# Terminase and a three-helix minibinder: changes at the interface

The target is a terminase from Faecalibacterium prausnitzii, possibly one domain of it.

Target sequence: MAKRMKTVPTCEKYRQELQEIEDAAKAANCDTNFLYRTTLDRYVTQLDLLTNAQDDMNKNGLTVRKITPRGAEVEVANPAIQIYNQTASAANSTVSTLLRIVQTFKFMAAKADEADEDDEL

Starting binder, 79 residues: SEKEEIVEAFKEAKRKGDPKALKELLVEVFDYLEQSPNEPDEEIDKIIDRLLDLLMEYLKSNDEEIFEELVRFVEEILQ

Here is the predicted structure of the unmutated complex.
């Protein structure tokens, strides 16, 4: 199955969410920061994997056939189910960390501004 | 070694009391971690989360014991 057949690219599917994160990072002056960029890249990769696993389940269903050690054919869970669940867990972790990075840089900027408050804003 | 240099830079940044230097050193720690090939995403996230928690607690409290814990954690990561 080619990626382009029935799927929306990951960036487009999550475009609004990713734009909101990028806007927050720009406001915190960390949008070019290497920690932010690499964590964002991990998150985008995870969203792409989620999309691919969902597409596999949509195409192939929730079960696939496998041969038992005795040679019989049985239906077992599609491996994409486990990949989806593990990747969803990782994506929740990574987006949380990504937002914490943004908040930390925002806090450090605010703390530096407190040191300069004598100069009026 | 590079990791020993990063740890010593942390200790120097603490002596200066310079928040901008601490921010830049955290970036260097994370750049070093990115070059490490083999951690699952959730483990990388846990490391980042812990570093950010310790940094935030230090910046809010100025508790030197928290800063010492931050340095020890960096040393542990960089082993």
């Amino acid at each position: 199955m080619a990626k382009r057949m029935k799927t929306v690219p990951t960036c487009e599917k999550y475009r609004q969410e990713l734009q909101e994160i990028e806007d927050a990072a720009k406001a915190a002056n960390c949008d070019t920061n290497f920690l932010y960029r690499t964590t964002l890249d991990r998150y985008v990769t995870q969203l792409d994997l989620l999309t691919n696993a969902q597409d596999d389940m949509n195409k192939n269903g929730l079960t696939v056939r496998k041969i038992t050690p005795r040679g019989a054919e049985v239906e077992v869970a599609n491996p994409a189910i486990q990949i989806y669940n593990q990747t969803a867990s990782a994506a929740n972790s990574t987006v949380s960390t990504l937002l914490r990075i943004v908040q930390t840089f925002k806090f450090m900027a605010a703390k530096a501004d407190e040191a300069d408050e004598d100069d009026e804003l | 070694s590079e990791k020993e240099e990063i740890v010593e830079a942390f200790k120097e940044a603490k002596r200066k009391g310079d928040p901008k230097a601490l921010k830049e050193l955290l970036v260097e720690v994370f750049d070093y971690l990115e070059q490490s090939p083999n951690e699952p995403d959730e483990e990388i996230d846990k490391i980042i989360d812990r570093l950010l928690d310790l940094l935030m607690e230090y910046l809010k409290s100025n508790d030197e014991e928290i800063f010492e814990e931050l340095v020890r954690f960096v040393e542990e990561i960089l082993q």

Every structure here is a computer prediction, and binding is judged from those models; nothing has been measured.

## 1. D31E

Asp31 sits on helix 2 of the binder, where it makes only marginal contact with the target's Phe34. The change adds one carbon to the side chain and keeps its negative charge. Is the D31E variant predicted to strengthen or weaken binding to the target?

Result: Predicted to strengthen it, by a plain margin. Glu31 now rests against Phe34. The likely reason is reach: the longer side chain can lay its carbons on the aromatic ring. D31E joins the incumbent.

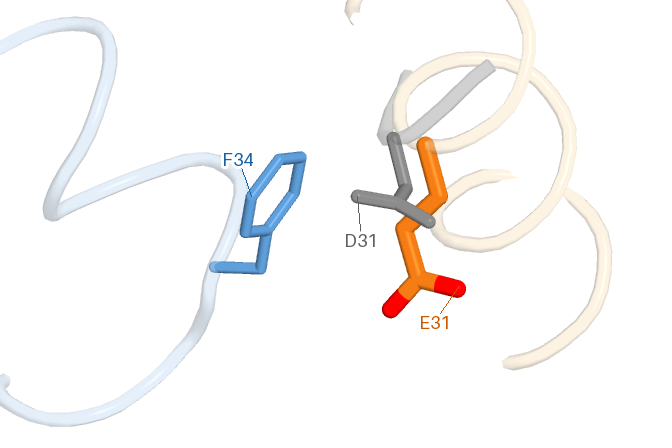
D31E on the binder, with the old side chain in gray, the new one in orange and the target's Phe34 in blue. Only one of the repeated predictions is pictured each time, with dashes for its possible hydrogen bonds; the text follows the consensus of the predictions, so the two can differ.

## 2. E42F

Glu42, on helix 3 of the binder, hydrogen-bonds to the target's Ser89 and lies against Ala90. The change swaps a charged side chain for a large aromatic one. What verdict would you give E42F for binding the target?

Result: Unfavourable; predicted binding goes down by a large margin. Phe42 holds no lasting contact with the target. Nearby, the binder's Asp41 loses its salt bridge with Arg42 and its hydrogen bond to Gln46, though it still touches Arg42. A phenyl ring cannot replace the hydrogen bond to Ser89, which probably matters here. The incumbent stays.

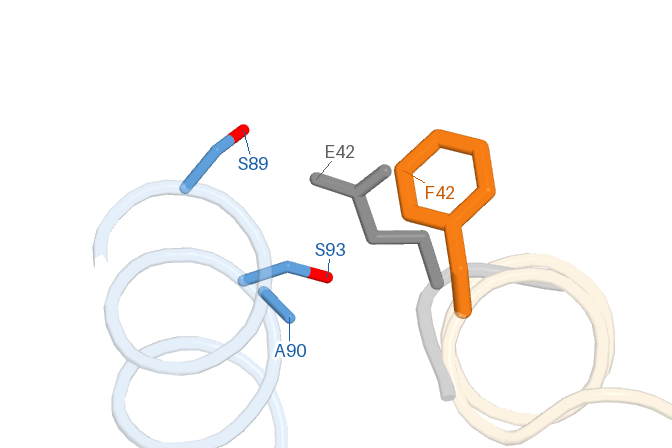
E42F on the binder, beside the target's Ser89, Ala90 and Ser93.

## 3. L59R

Leu59, near the end of the binder's helix 3, covers the target's Phe107 and Met108, and its backbone hydrogen-bonds to Lys111. The change brings in a long, positively charged side chain. Following L59R, how does the binder compare with the incumbent in its predicted binding to the target?

Result: It is predicted to bind far worse. Arg59 has only fleeting contact with Phe107, Lys111, Asp119 and Leu121, and the backbone hydrogen bond is gone. A plausible reason is that a charged group suits neither the greasy surface of Phe107 and Met108 nor the like charge of Lys111. The incumbent stays.

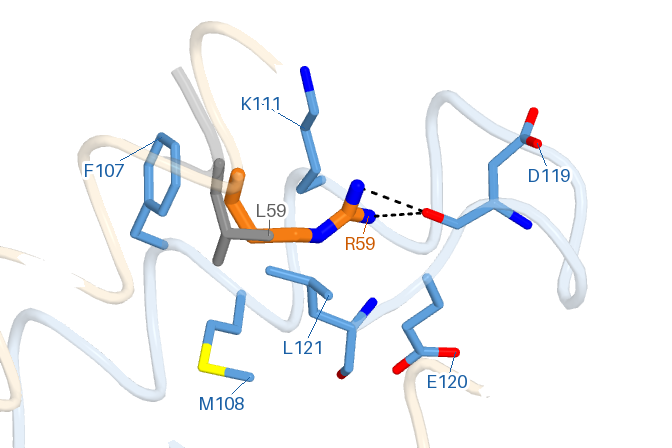
L59R on the binder, with the target's Phe107, Met108, Lys111, Asp119, Glu120 and Leu121.

## 4. E31N + L52V + L59V

Three binder residues change together. Glu31 rests against Phe34; Leu52, on helix 3, fills the space beside the target's Arg100, Ile101 and Thr104; Leu59 covers Phe107 and Met108 and makes its backbone hydrogen bond to Lys111. All three replacements are shorter. Is the variant predicted to strengthen or weaken binding to the target?

Result: Predicted to weaken it, by a large margin. The model does not settle on a reliable placement, so there are no new contacts to interpret. Lost side-chain bulk is a reasonable suspect, but the three changes cannot be separated. The incumbent stays.

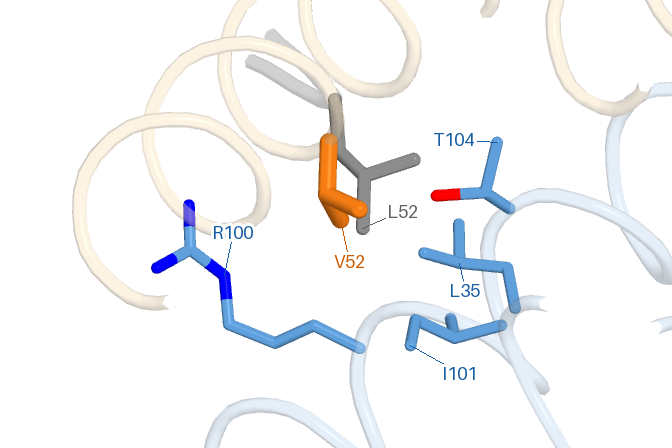
L52V on the binder, near the target's Leu35, Arg100, Ile101 and Thr104.

## 5. I48M + D49L + K60Y

All three residues are on the binder's helix 3. Ile48 nestles among the target's Leu35, Thr97 and Ile101. Asp49 hydrogen-bonds to Thr97, touches it, and pairs with Arg100 in a salt bridge. Lys60 lies along Phe107. What verdict would you give this variant for binding the target?

Result: Unfavourable; predicted binding goes down by a large margin. Met48 keeps Leu35 and Thr97 but loses Ile101. Leu49 still touches Ser96, Thr97 and Arg100, without the hydrogen bond or salt bridge. Tyr60 only grazes Phe107. The lost polar pairing at position 49 may contribute, though no change is isolated. The incumbent stays.

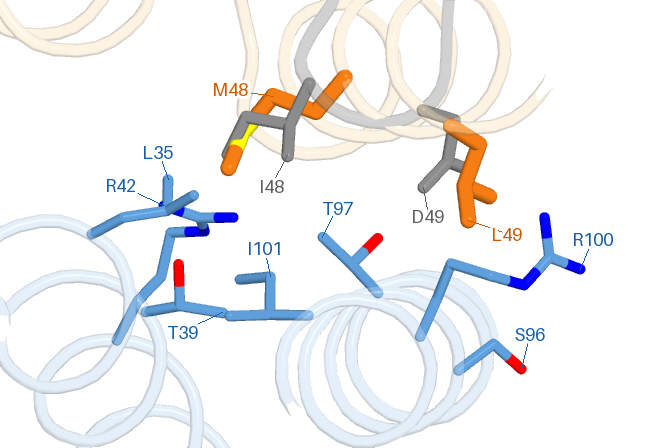
I48M and D49L on the binder, with the target's Leu35, Thr39, Arg42, Ser96, Thr97, Arg100 and Ile101.

## 6. E42I

Position 42 of the binder again: Glu42 hydrogen-bonds to the target's Ser89 and touches Ala90. This change puts a branched, greasy side chain there, smaller than phenylalanine. Following E42I, how does the binder compare with the incumbent in its predicted binding to the target?

Result: It is predicted to bind far worse. Ile42 makes only slight contact with Ser89, Ala90 and Ser93, and the neighbouring Asp41 loses its salt bridge with Arg42. As with phenylalanine, the newcomer has no polar group to offer Ser89, which is the likeliest common thread. The incumbent stays.

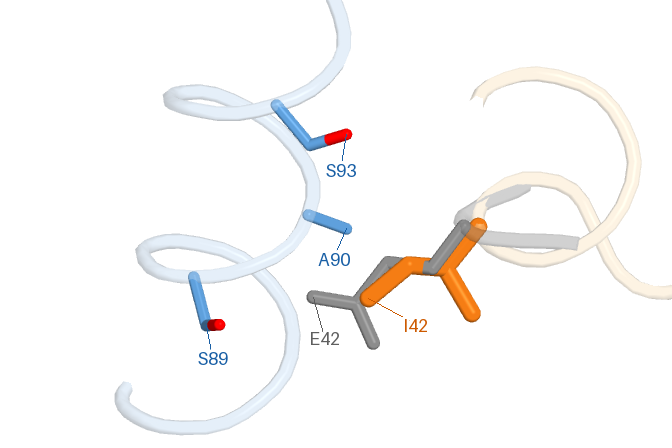
E42I on the binder, facing the target's Ser89, Ala90 and Ser93.

## 7. E34P + D45N + L52I

Glu34, on the binder's helix 2, rests against the target's Phe34. Asp45, on helix 3, has a salt bridge with Arg42 and hydrogen bonds to Ser93 and Thr94, including Thr94's backbone, and also touches Thr97. Leu52 lies against Arg100, Ile101 and Thr104. Is this variant predicted to strengthen or weaken binding to the target?

Result: Predicted to weaken it, by a large margin. No trustworthy placement emerges, so the new contacts are unknown. Proline fits poorly within a helix, which may be part of the trouble, but the other two changes could share the blame. The incumbent stays.

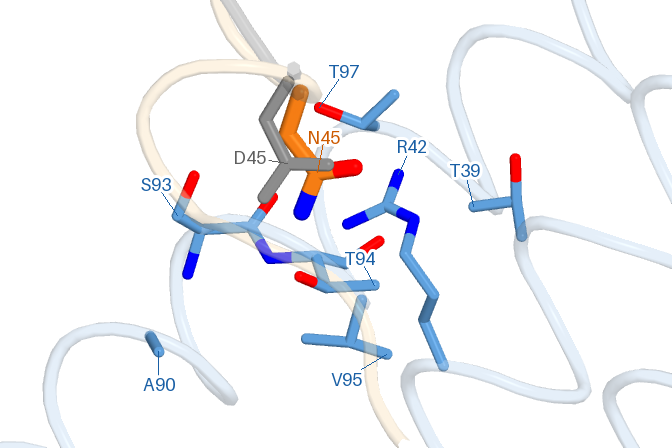
D45N, with the variant laid onto the earlier design's pose, near the target's Thr39, Arg42, Ala90, Ser93, Thr94, Val95 and Thr97.

## 8. E42S + D45A + L55Y

These changes fall on the binder's helix 3. Glu42 hydrogen-bonds to Ser89 and touches Ala90; Asp45 holds Arg42, Ser93 and Thr94 through its charge and hydrogen bonds; Leu55 lies against Met108. What verdict would you give this variant for binding the target?

Result: Unfavourable; predicted binding goes down by a large margin. The model again gives no dependable placement. Two negative charges disappear from a surface that includes the positive Arg42, which may explain part of the loss, but the variant does not show which change matters most. The incumbent stays.

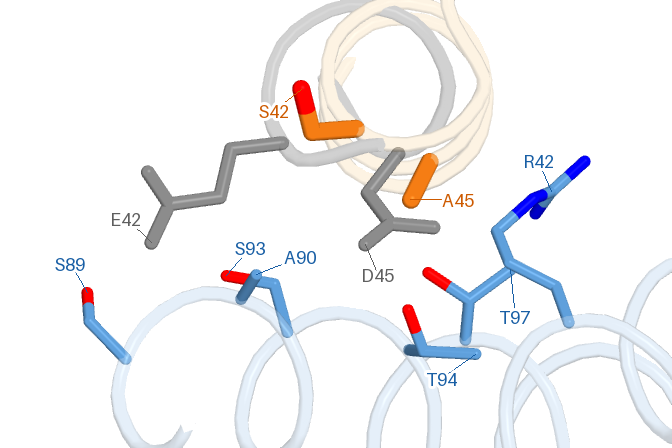
D45A and E42S on the binder, with the target's Arg42, Ser89, Ala90, Ser93, Thr94 and Thr97.

## 9. D41S

Asp41, at the start of the binder's contact surface on helix 3, forms a salt bridge with the target's Arg42 and a hydrogen bond to Gln46. Serine is smaller and uncharged, but still polar. Following D41S, how does the binder compare with the incumbent in its predicted binding to the target?

Result: It is predicted to bind comparably. Ser41 hydrogen-bonds to Arg42, Gln46 and Thr94, and its backbone also hydrogen-bonds to Arg42. These bonds probably make up for the missing charge. The change is not carried forward, and the incumbent stays.

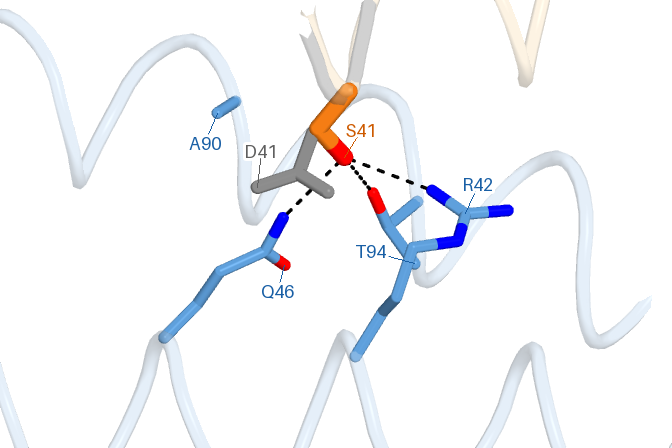
D41S on the binder, near the target's Arg42, Gln46, Ala90 and Thr94.

## 10. P19Y + K20R

Both residues are at the start of the binder's helix 2. Pro19 has only a glancing contact with the target's Met108, and Lys20 has no lasting contact at all. Is this variant predicted to strengthen or weaken binding to the target?

Result: Predicted to strengthen it, by a plain margin. Tyr19 now lies against Lys111, Ala112 and Ala115, while Arg20 still has no lasting contact. Elsewhere on helix 2, Val27 and Phe30 now reach Phe34. Tyrosine's larger surface is a likely contributor, though the two changes are not tested apart. Both join the incumbent.

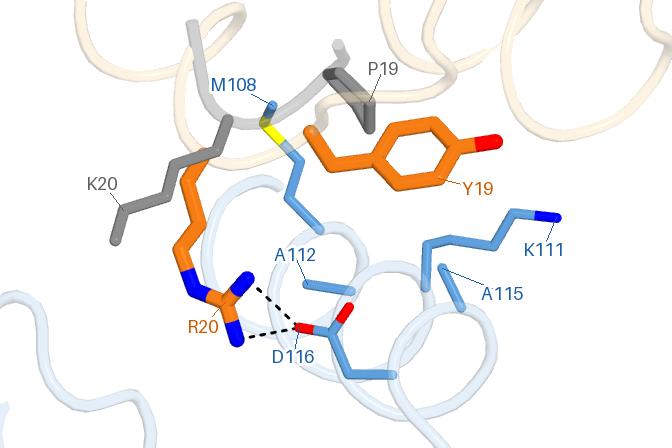
P19Y and K20R on the binder, with the target's Met108, Lys111, Ala112, Ala115 and Asp116.

## 11. K23M + V27S + D45N

On the binder's helix 2, Lys23 lies along the target's Phe105 and Met108, and Val27 touches Phe34. On helix 3, Asp45 has its salt bridge with Arg42 and its hydrogen bonds to Ser93 and Thr94. What verdict would you give this variant for binding the target?

Result: Unfavourable; predicted binding goes down by a plain margin. Met23 keeps both its neighbours. Ser27 gives up Phe34 for a hydrogen bond to Asn33. Asn45 still hydrogen-bonds to Arg42, Ser93 and Thr94, but without a charge it has no salt bridge. That loss may weigh on the result, as may the loss at position 27. The incumbent stays.

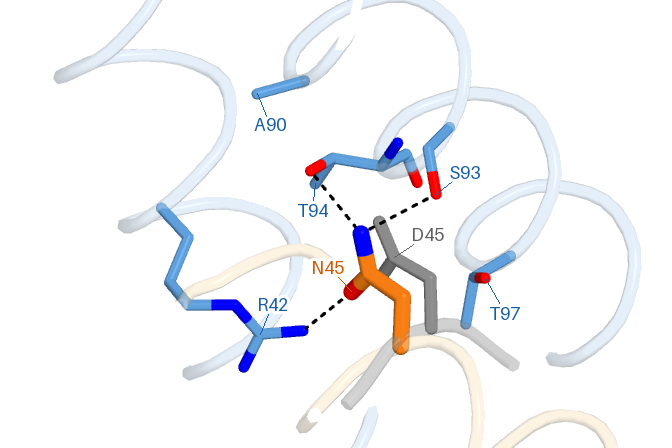
D45N on the binder, with the target's Arg42, Ala90, Ser93, Thr94 and Thr97.

## 12. F10L + L51F

Phe10, on the binder's helix 1, and Leu51, on helix 3, have no lasting contact with the target. The changes swap an aromatic side chain for an aliphatic one, and the reverse. Following F10L + L51F, how does the binder compare with the incumbent in its predicted binding to the target?

Result: It is predicted to bind far worse. Neither new residue touches the target, but Tyr19 loses Ala112 and Phe30 loses Phe34. The direct contacts do not explain so large a drop; altered packing inside the binder is one possibility. The incumbent stays.

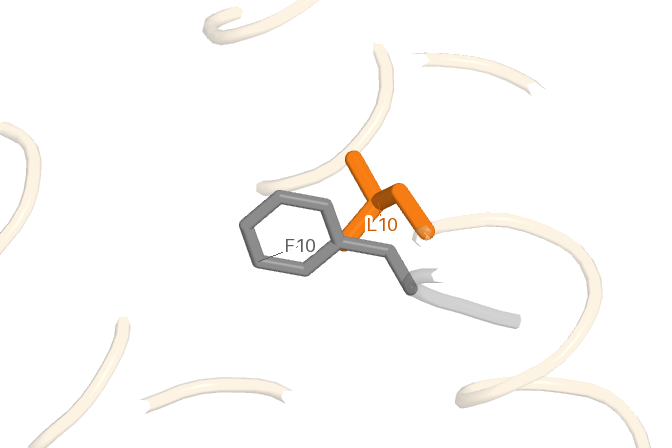
F10L on the binder, where no target residue is close enough to be drawn.

## 13. K23W + F30Y + D49E

Lys23 and Phe30 are on the binder's helix 2: the first lies along Phe105 and Met108, the second against Phe34, Leu35 and Thr38. Asp49, on helix 3, hydrogen-bonds to Thr97 and has a salt bridge with Arg100. Is this variant predicted to strengthen or weaken binding to the target?

Result: Predicted to strengthen it, by a plain margin. Trp23 spreads over Asn33, Leu35, Ile101, Thr104, Phe105 and Met108. Tyr30 keeps its neighbours and adds a hydrogen bond to Thr38. Glu49 gives up Arg100 but hydrogen-bonds to Ser96 and Thr97. Arg20 gains a salt bridge with Asp113. Tryptophan's broad aromatic surface probably helps, though credit cannot be divided. All three changes join the incumbent.

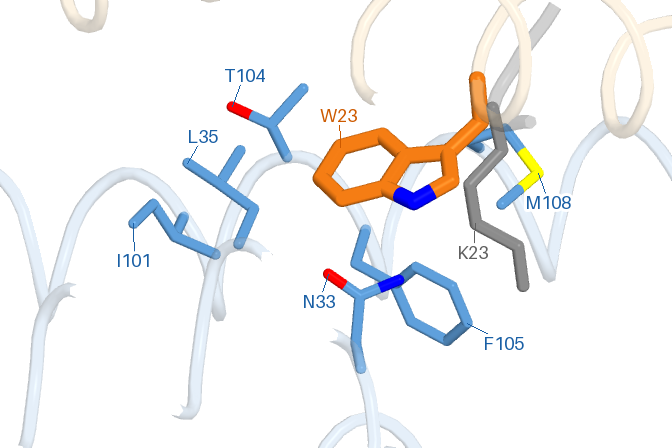
K23W on the binder, among the target's Asn33, Leu35, Ile101, Thr104, Phe105 and Met108.

## 14. W23I + E42I + M56L

Trp23 covers the six target residues just listed. Glu42 hydrogen-bonds to Ser89 and touches Ala90. Met56, on the binder's helix 3, lies against Gln103, Thr104 and Phe107. What verdict would you give this variant for binding the target?

Result: Unfavourable; predicted binding goes down by a large margin. Ile23 reaches only Phe105 and Met108, Ile42 just skims Ser89 and Ser93, and Leu56 loses Gln103. Arg20 also loses its salt bridge with Asp113. E42I alone was already costly, so it may account for much of this; the share of the others is unclear. The incumbent stays.

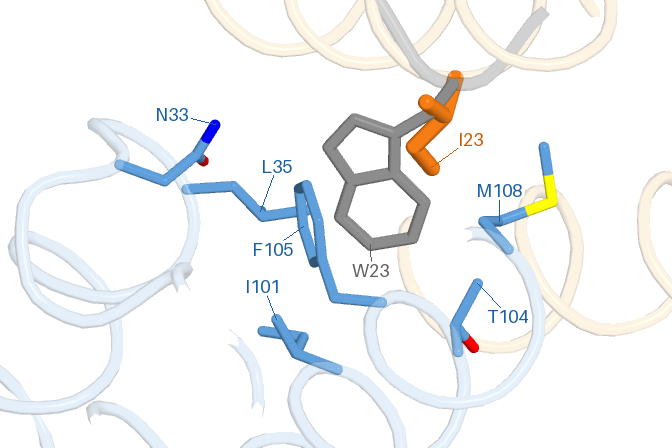
W23I on the binder, with the target's Asn33, Leu35, Ile101, Thr104, Phe105 and Met108.

## 15. R20K + Y30K + E31Q

These three residues are on the binder's helix 2. Arg20 touches Met108 and Ala112 and forms salt bridges with Asp113 and Asp116. Tyr30 lies against Phe34, Leu35 and Thr38, with a hydrogen bond to Thr38. Glu31 rests against Phe34. Following these changes, how does the binder compare with the incumbent in its predicted binding to the target?

Result: It is predicted to bind far worse. The model finds no reliable placement. Putting a charged lysine where an aromatic ring met Phe34 and Leu35 is a plausible cause, but it is not isolated. The incumbent stays.

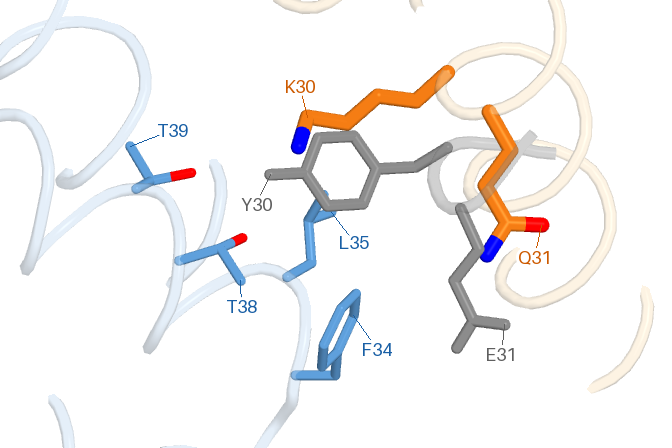
Y30K and E31Q on the binder, near the target's Phe34, Leu35, Thr38 and Thr39.

## 16. D41S + E49N + M56V

On the binder's helix 3, Asp41 pairs with Arg42 and hydrogen-bonds to Gln46; Glu49 hydrogen-bonds to Ser96 and Thr97; Met56 lies against Gln103, Thr104 and Phe107. Is this variant predicted to strengthen or weaken binding to the target?

Result: Neither; predicted binding stays about the same. Ser41 again hydrogen-bonds to Arg42, Gln46 and Thr94. Asn49 keeps a hydrogen bond to Thr97, and Val56 keeps only Phe107. Arg20 loses its salt bridge with Asp113, while Asp45 gains a hydrogen bond to Thr97. The polar bonds that remain may offset the losses. The incumbent stays.

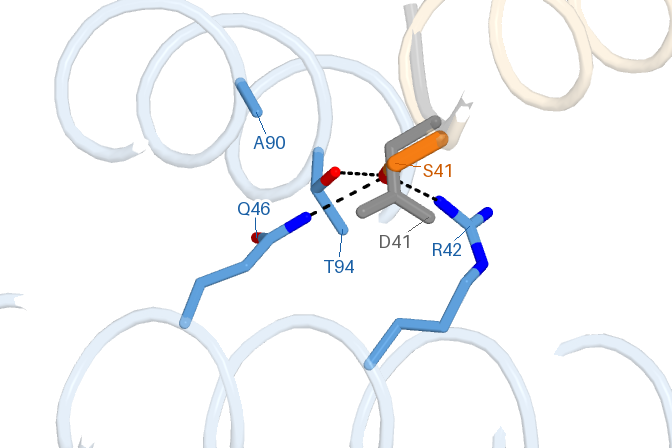
D41S on the binder, with the target's Arg42, Gln46, Ala90 and Thr94.

## 17. I44E + L52Y

Ile44, on the binder's helix 3, lies against the target's Arg42. Leu52, further along, sits against Arg100, Ile101 and Thr104. One change adds a negative charge, the other a bulky ring. What verdict would you give this variant for binding the target?

Result: Unfavourable; predicted binding goes down by a large margin. No dependable placement is found, so there are no contacts to compare. Tyrosine may be too large for the space leucine fills, but the effect of I44E cannot be ruled out. The incumbent stays.

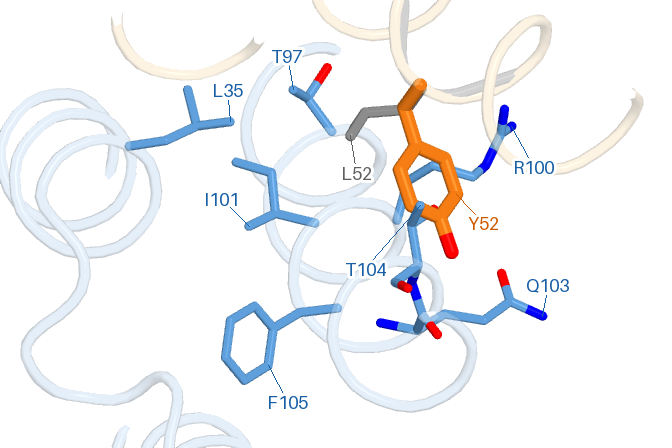
L52Y, with the variant laid onto the earlier design's pose, near the target's Leu35, Thr97, Arg100, Ile101, Gln103, Thr104 and Phe105.

## 18. D45S + E49R + M56F

Asp45 holds the target's Arg42, Ser93 and Thr94; Glu49 hydrogen-bonds to Ser96 and Thr97; Met56 touches Gln103, Thr104 and Phe107. All three are on the binder's helix 3. Following these changes, how does the binder compare with the incumbent in its predicted binding to the target?

Result: It is predicted to bind far worse. Ser45 keeps only a hydrogen bond to Arg42, and Arg49 only one to Ser96. Phe56 keeps its neighbours and adds Arg100. Two negative side chains are lost and a positive one arrives near Arg42 and Arg100, a likely but unproven cause. The incumbent stays.

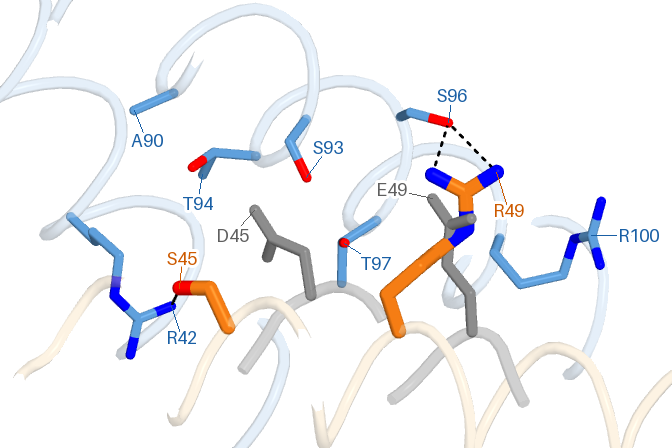
D45S and E49R on the binder, with the target's Arg42, Ala90, Ser93, Thr94, Ser96, Thr97 and Arg100.

## 19. L59M

Leu59 of the binder covers the target's Phe107 and Met108, and its backbone hydrogen-bonds to Lys111. Methionine is also uncharged and greasy, but longer and unbranched. Is the L59M variant predicted to strengthen or weaken binding to the target?

Result: Neither; predicted binding stays about the same. Met59 keeps every one of those contacts, including the backbone hydrogen bond. Similar size and greasiness probably make the two interchangeable here. The incumbent stays.

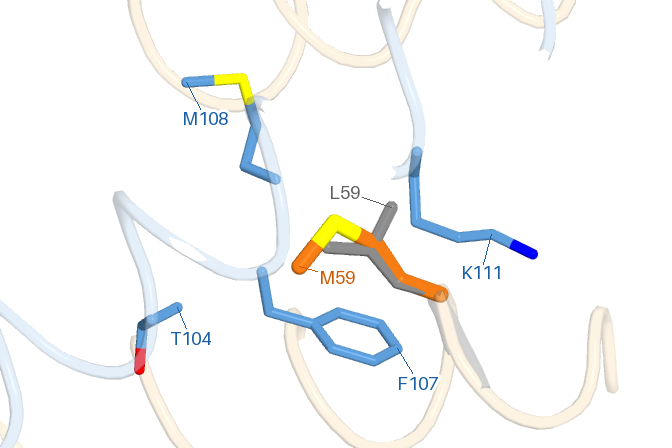
L59M on the binder, near the target's Thr104, Phe107, Met108 and Lys111.

## The best design

The best design is the incumbent that emerged from trial 13. It carries D31E, P19Y, K20R, K23W, F30Y and D49E, and is predicted to bind far better than the starting binder, in a pose the model holds with confidence.

Final binder: SEKEEIVEAFKEAKRKGDYRALWELLVEVYEYLEQSPNEPDEEIDKIIERLLDLLMEYLKSNDEEIFEELVRFVEEILQ

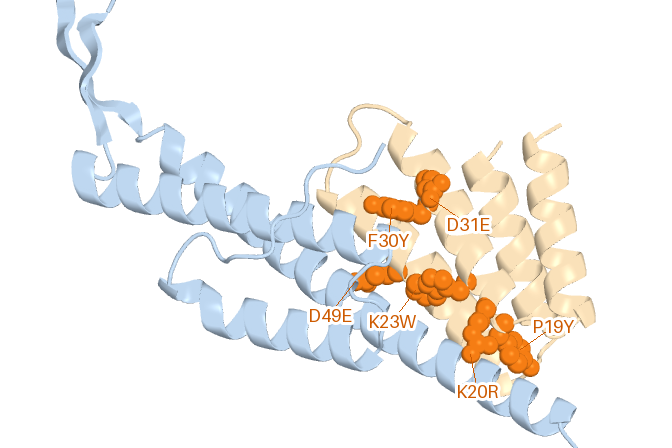
The whole final complex, with the target in pale blue, the binder in pale orange, and the side chains that differ from the start shown as orange spheres.

## What this target wants from a binder

The predictions favor two binder helices with different jobs. Helix 2 supplies aromatic surface: Tyr19 against Lys111 and Ala112, Trp23 across the patch from Leu35 to Met108, and Tyr30 against Phe34 and Leu35. These arrived in combinations, so their separate worth is uncertain. Glu31 is clearer, since lengthening Asp31 helped on its own. Arg20 suits the acidic Asp113 and Asp116, though its own contribution is unproven.

Helix 3 supplies matched polar groups, then greasy ones. Position 42 favors glutamate, which hydrogen-bonds to Ser89; phenylalanine and isoleucine each cost a great deal alone. Position 41 accepts aspartate or serine. Aspartate at 45 looks valuable beside Arg42, Ser93 and Thr94, because every variant that replaced it fell, though always with other changes. Position 49 seems to favor a polar side chain that can reach Thr97: glutamate and asparagine appear in variants that held up, leucine and arginine in ones that did not.

Further along, position 59 favors leucine or methionine over arginine. Leucine at 52 is best kept, since valine, isoleucine and tyrosine all appeared in failing combinations. Position 56 looks more forgiving, as valine was tolerated in one combination.

What the predictions advise against is greasy side chains at 42, positive charge at 59, and casual swaps at 10 and 51, which never touch the target yet together proved costly.